Tuning a minibinder against glutaredoxin-2

The target is mitochondrial glutaredoxin-2.

Target sequence: MGSQSTKIVRTTKMASSADVQLFIKKAVTDNKVVVFSKSYCPYCTMAKEVFQKVKQPMTVIELDERDDGAVIQDTLAQMTGFRTVPQVFINGNCVGGGTDVKALYSSGKLEPMLIG

Starting binder, 68 residues: GRLSMKELLEKEAREIFKEYRETGKMSKEEAAKAFEIMYKNLGPSLELPKEDEKVLMKFYEIYKEEQQ

Here is the predicted structure of the unmutated complex.
Amino acid sequence: MGSQSTKIVRTTKMASSADVQLFIKKAVTDNKVVVFSKSYCPYCTMAKEVFQKVKQPMTVIELDERDDGAVIQDTLAQMTGFRTVPQVFINGNCVGGGTDVKALYSSGKLEPMLIG
Amino acid sequence: GRLSMKELLEKEAREIFKEYRETGKMSKEEAAKAFEIMYKNLGPSLELPKEDEKVLMKFYEIYKEEQQ
Repeated sequence: MGSQSTKIVRTTKMASSADVQLFIKKAVTDNKVVVFSKSYCPYCTMAKEVFQKVKQPMTVIELDERDDGAVIQDTLAQMTGFRTVPQVFINGNCVGGGTDVKALYSSGKLEPMLIG
Repeated sequence: GRLSMKELLEKEAREIFKEYRETGKMSKEEAAKAFEIMYKNLGPSLELPKEDEKVLMKFYEIYKEEQQ
């Protein structure tokens, strides 16, 4: 519980593709860790649990809880080359999905990426 | 024709989910094994319907218990 911090970002308004691209870029630039997620997805939960375990605050954007979630997911697919959630960004760079985050943690590579 | 190993595992995973949805029954060992197959072999490249992802979430919780 201690030092963890999780943000939930929501919107109720329709957004253009350009608005969504700007939103994504701002989110990943302004926040050290961003997890684009769906609340019912076990791989998303797995990724969040890794960051919780290393006590890294993360910004969580739950696509299933937003009216523009489908547009965000489509835009992410265009930007990153994969459609599935989670899509995890560290220091503005996509590191992959939940299995990728778990692998980074298990290999000892995750924590060095979070310093700085 | 022949199915690839990935296609065979994918078909098997969908049948496991179907059986669970229809019967409500699966042992803890079977649930944990099914999640491990999905996680290690198919991963997030397999886009599941929402209802299937909810079932996979239950299997994940069991898998975590079996890893203690």

The structures, and each mutation's effect on binding, are computed rather than measured.

The first candidate combines K6N and P44E, and is predicted to boost binding greatly. Binder position 6, in helix 1, makes no lasting target contact as either residue. At loop position 44, proline only brushes the target, whereas glutamate lies against target Tyr43 and Gly97 and hydrogen-bonds to the Gly98 and Thr99 backbone and the Thr99 side chain. Those two residues begin a helix, where exposed backbone NH groups suit a carboxylate. P44E is thus the likelier contributor, though the pair does not isolate it. Both mutations enter the baseline, the best design so far.

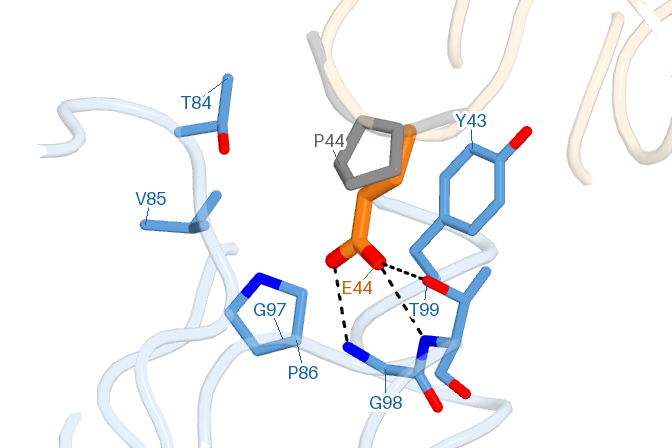
P44E beside target Tyr43, Gly97, Gly98 and Thr99, with the old side chain gray, the new one orange and target residues blue. The close-ups each come from a single predicted structure, whose polar contacts are dashed; the text follows the consensus of the predictions, so the two can differ.

Pairing M38Q with E53M gives a candidate far inferior by the score. Binder residue 38, in helix 2, only grazes target Tyr43 before and after. In helix 3, Met53 keeps the glutamate's contacts with target Tyr40 and Cys41 but not Pro42. Binder Met57 also loses Tyr40 and Cys41, and binder Glu47 leaves target Thr84. Either mutation could be responsible, and neither is kept.

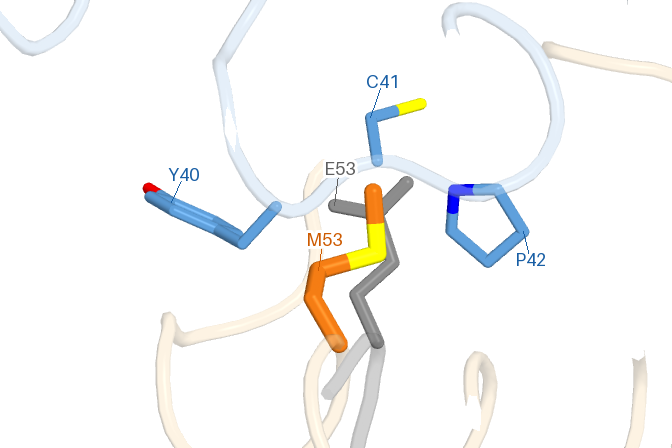
E53M with target Tyr40, Cys41 and Pro42.

With E44V and E47Q, predicted binding is sharply reduced. In the baseline, these loop glutamates supply the hydrogen bonds to target Gly98 and Thr99 and a contact with Thr84, respectively. The candidate cannot be placed reliably on the target, so its contacts are unknown. Valine's side chain cannot hydrogen-bond, a plausible cause, but E47Q may contribute. The baseline stands.

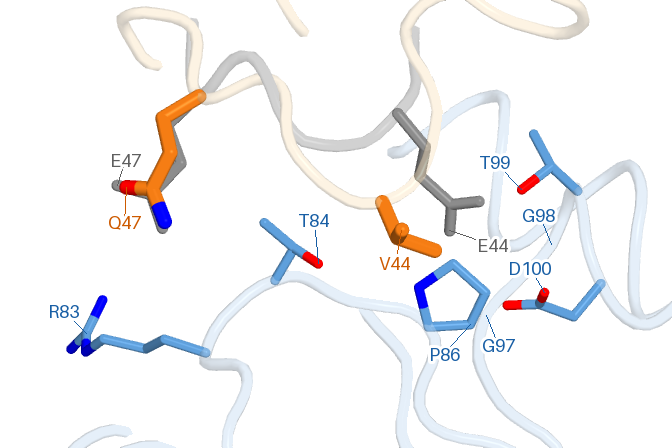
E44V and E47Q near target Arg83, Thr84, Gly98 and Thr99.

M38Q on its own is predicted to diminish binding severely, and no dependable binding arrangement emerges. This mutation could therefore account for the earlier drop alongside E53M. The methionine's faint contact with target Tyr43 does not explain so large an effect. Perhaps it supports the binder's own hydrophobic packing in a way a polar amide cannot. Met38 stays.

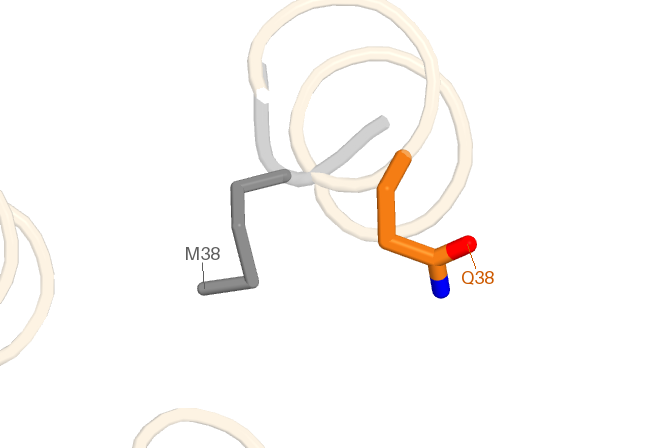
M38Q, with the candidate laid onto the baseline's pose.

The candidate carrying M38Y and M57W is far inferior by the score. Binder Met57 had fitted against target Tyr40, Cys41, Pro42 and Thr45, with Met38 just reaching Tyr43, and now the binder's placement is uncertain. Rigid rings may not fit where flexible methionines did, though the two effects cannot be separated. Both mutations are dropped.

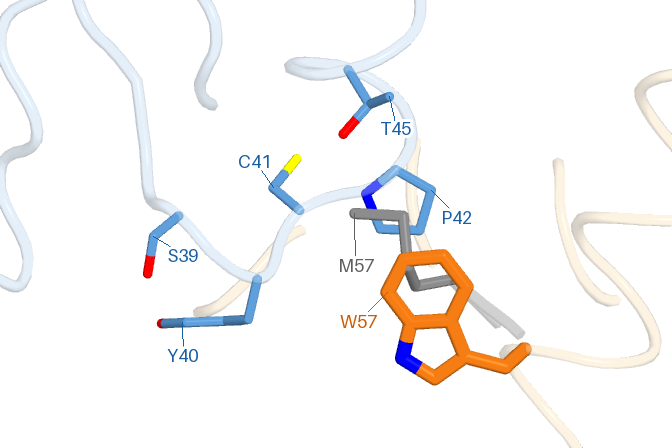
M57W beside target Tyr40, Cys41, Pro42 and Thr45.

Next is E53H, for which predicted binding is reduced. Histidine touches the same target residues as glutamate, namely Tyr40, Cys41 and Pro42, while binder Glu47 loses its contact with target Thr84. These contacts offer little explanation, and the baseline is retained.

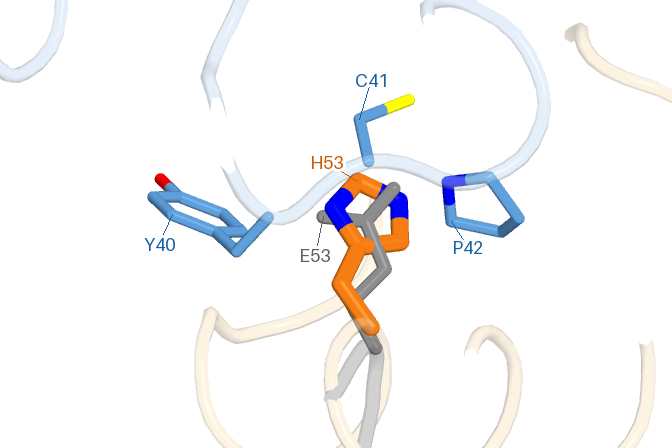
E53H against target Tyr40, Cys41 and Pro42.

F17I together with E53M is superior by the score. Binder position 17, in helix 1, has no consistent target contact either way. Met53 this time reaches all of target Tyr40, Cys41 and Pro42, a largely nonpolar patch that plausibly suits methionine. Binder Phe35 gains contact with target Pro42, the binder's Gly43 backbone hydrogen-bonds to target Tyr43, and Glu44 settles against target Gly98. Binder Met57 loses target Thr45, and binder Glu61 is no longer close to the like-charged target Glu49. Neither mutation can take sole credit, and both join the baseline.

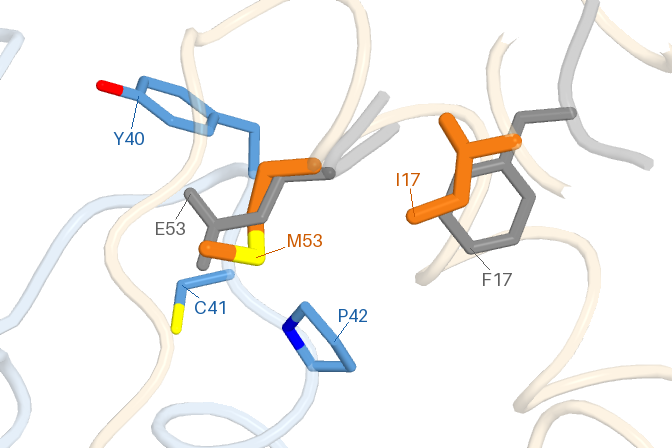
E53M and F17I, with target Tyr40, Cys41 and Pro42.

Y20E is predicted to boost binding. Neither tyrosine nor glutamate at this helix 1 position holds a contact with the target, so the interface does not explain the gain. An effect on the binder's own structure or surface charge is possible. Glu20 is carried forward.

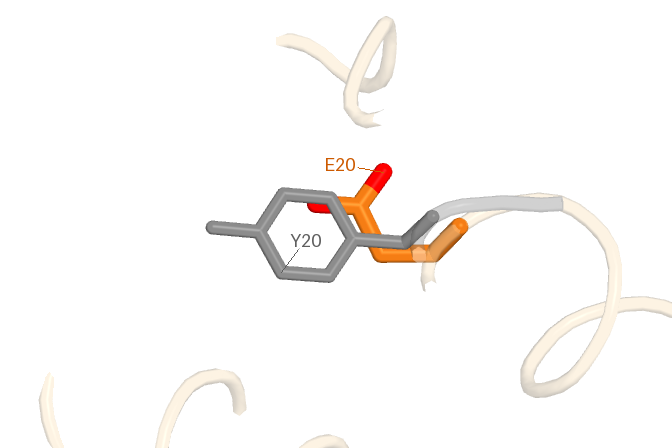
Y20E on the binder, with no target residue close enough to draw.

E44P restores the starting proline, and predicted binding is greatly reduced. In the current baseline, Glu44 nestles against target Tyr43, Thr84, Gly97 and Thr99 and hydrogen-bonds to Gly98 and Thr99. Proline keeps only packing against Thr99. This single mutation isolates the value of Glu44, most likely through its hydrogen bonds, and supports its role in the first candidate. The glutamate stays.

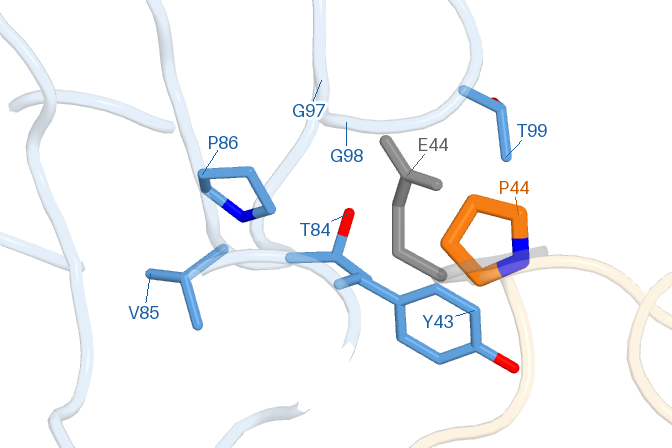
E44P among target Tyr43, Thr84, Gly97, Gly98 and Thr99.

In helix 3, L56F yields a candidate far inferior by the score. Both side chains rest on target Pro42 and Tyr43, but with phenylalanine, binder Met53 loses target Cys41. The larger ring may crowd a spot that leucine already fills, disturbing its neighbor one helical turn away. Leu56 is retained.

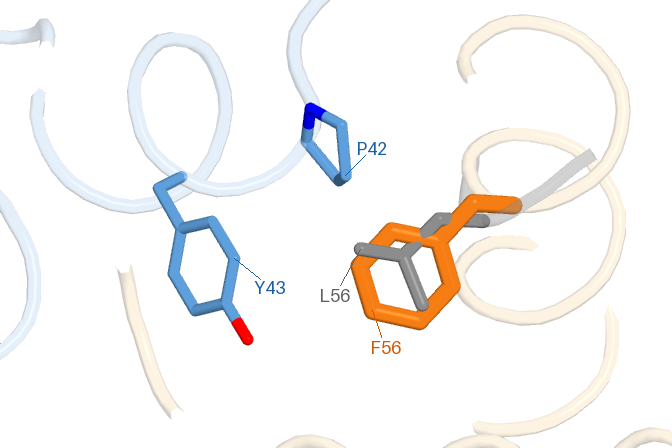
L56F next to target Pro42 and Tyr43.

With S4N, predicted binding is essentially unchanged. This loop position near the binder's N terminus forms no persistent target contact in either form. Binder Met57 regains target Thr45, while binder Glu61 again approaches target Glu49. These shifts may cancel or may simply matter little. The baseline keeps Ser4.

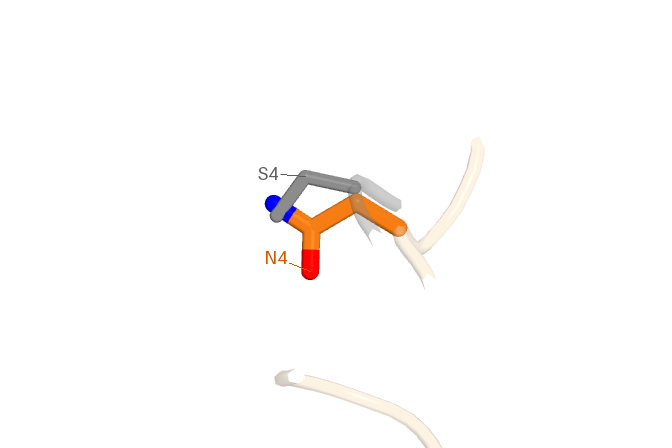
S4N on the binder, with no target residue near enough to show.

Combining M38Q and E44P is predicted to diminish binding greatly. Residue 38 still only skims target Tyr43. Pro44 touches target Thr99 and makes a backbone hydrogen bond to Thr84, but the glutamate's bonds to Gly98 and Thr99 are gone. Each mutation has already caused a large drop alone, so both may contribute, and neither is adopted.

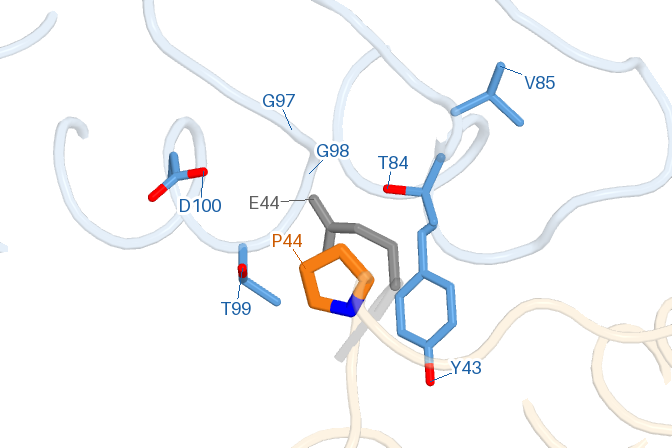
E44P with target Thr84, Gly98, Thr99 and Asp100.

M26L with E44P is inferior by the score. Binder loop residue 26 does not engage the target steadily as methionine or leucine. Pro44 again trades the glutamate's network for Thr99 packing and a backbone bond to target Thr84. The drop is smaller than for E44P alone, but the contacts do not establish why. The baseline is unaltered.

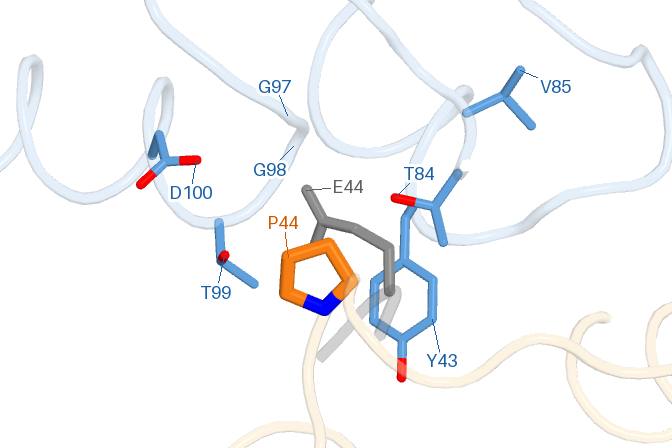
E44P near target Tyr43, Thr84 and Thr99.

When E44P is paired with E66L, predicted binding is strongly reduced. Position 66, in helix 3, has no regular target contact before or after. Pro44 touches target Tyr43 and Thr99 without hydrogen bonds, binder Tyr39 loses Tyr43, and binder Glu47 loses target Thr84. Removing Glu44 is probably sufficient to explain this, leaving the effect of E66L unknown. Both are discarded.

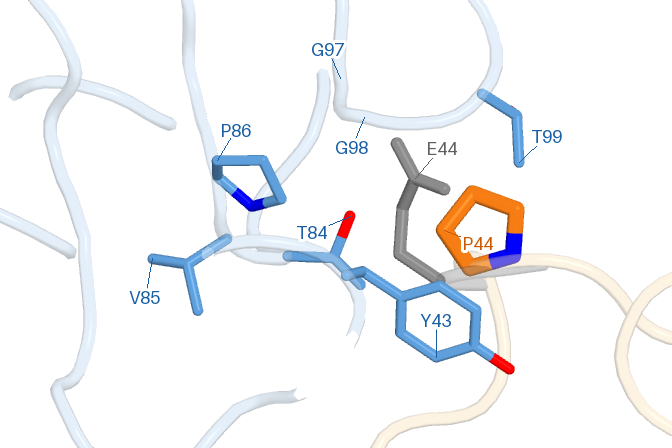
E44P beside target Tyr43, Pro86, Gly98 and Thr99.

E44R reverses the loop residue's charge and is predicted to diminish binding. Glutamate sits near the like-charged target Asp100, whereas arginine forms a salt bridge with it, lies against target Phe82, Gly96 and Gly97, and makes a backbone hydrogen bond to Thr84. However, its side chain cannot accept hydrogen bonds from Gly98 and Thr99. Those bonds appear to be worth more than the new salt bridge, and Glu44 remains.

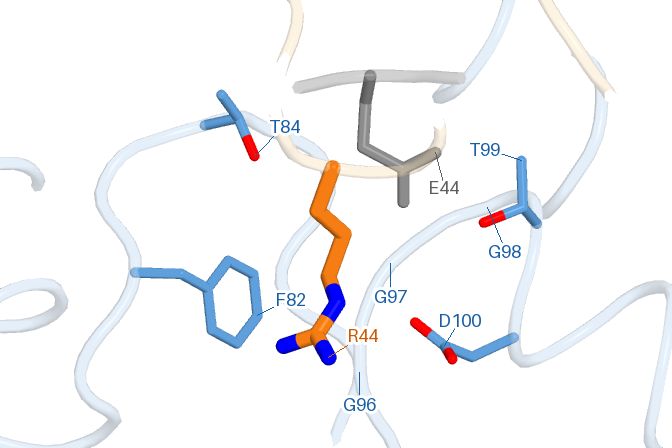
E44R among target Phe82, Thr84, Gly97, Thr99 and Asp100.

F35E, in helix 2, is far inferior by the score. Phenylalanine covers target Pro42 and Met46, while the glutamate candidate has no trustworthy placement. A charged group is probably a poor partner for these nonpolar side chains, and the mutation is not kept.

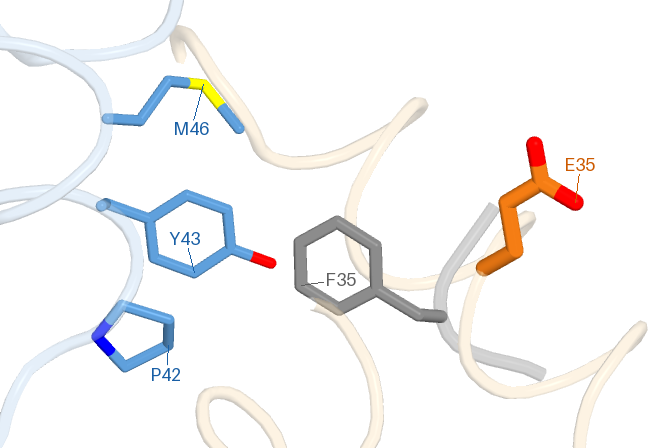
F35E laid onto the baseline's pose, with target Pro42, Tyr43 and Met46.

The best design overall carries K6N, F17I, Y20E, P44E and E53M. It is far superior to the start by the score, and its interface is predicted with confidence.

Final sequence: GRLSMNELLEKEAREIIKEERETGKMSKEEAAKAFEIMYKNLGESLELPKEDMKVLMKFYEIYKEEQQ

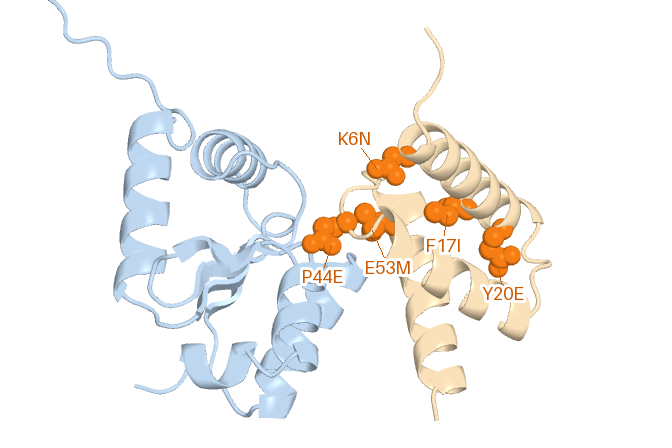
The final complex, with the target pale blue, the binder pale orange and side chains that differ from the start as orange spheres.

For this target, the predictions most clearly favor a glutamate at binder position 44, accepting hydrogen bonds where target Gly98 and Thr99 begin a helix, even with Asp100 nearby. They also favor hydrophobic cover over target Tyr40 through Tyr43 and Met46, supplied by aromatic Phe35 and Tyr39, flexible Met53 and Met57, and the modestly sized Leu56. Around this patch, binder Glu47 meets target Thr84, Lys50 rests on target Tyr40, and Tyr60 and Lys64 engage target Glu49 by a hydrogen bond and a salt bridge. The roles of Tyr39, Lys50, Tyr60 and Lys64 rest on modelled contacts alone.

The predictions disfavor proline or arginine at binder position 44, glutamate at 35, histidine at 53 and phenylalanine at 56. Valine at 44 and aromatic rings at 38 and 57 are suspect too, though seen only in paired mutations. Residues with little or no target contact also count, as methionine is strongly favored over glutamine at 38, and glutamate is favored over tyrosine at 20.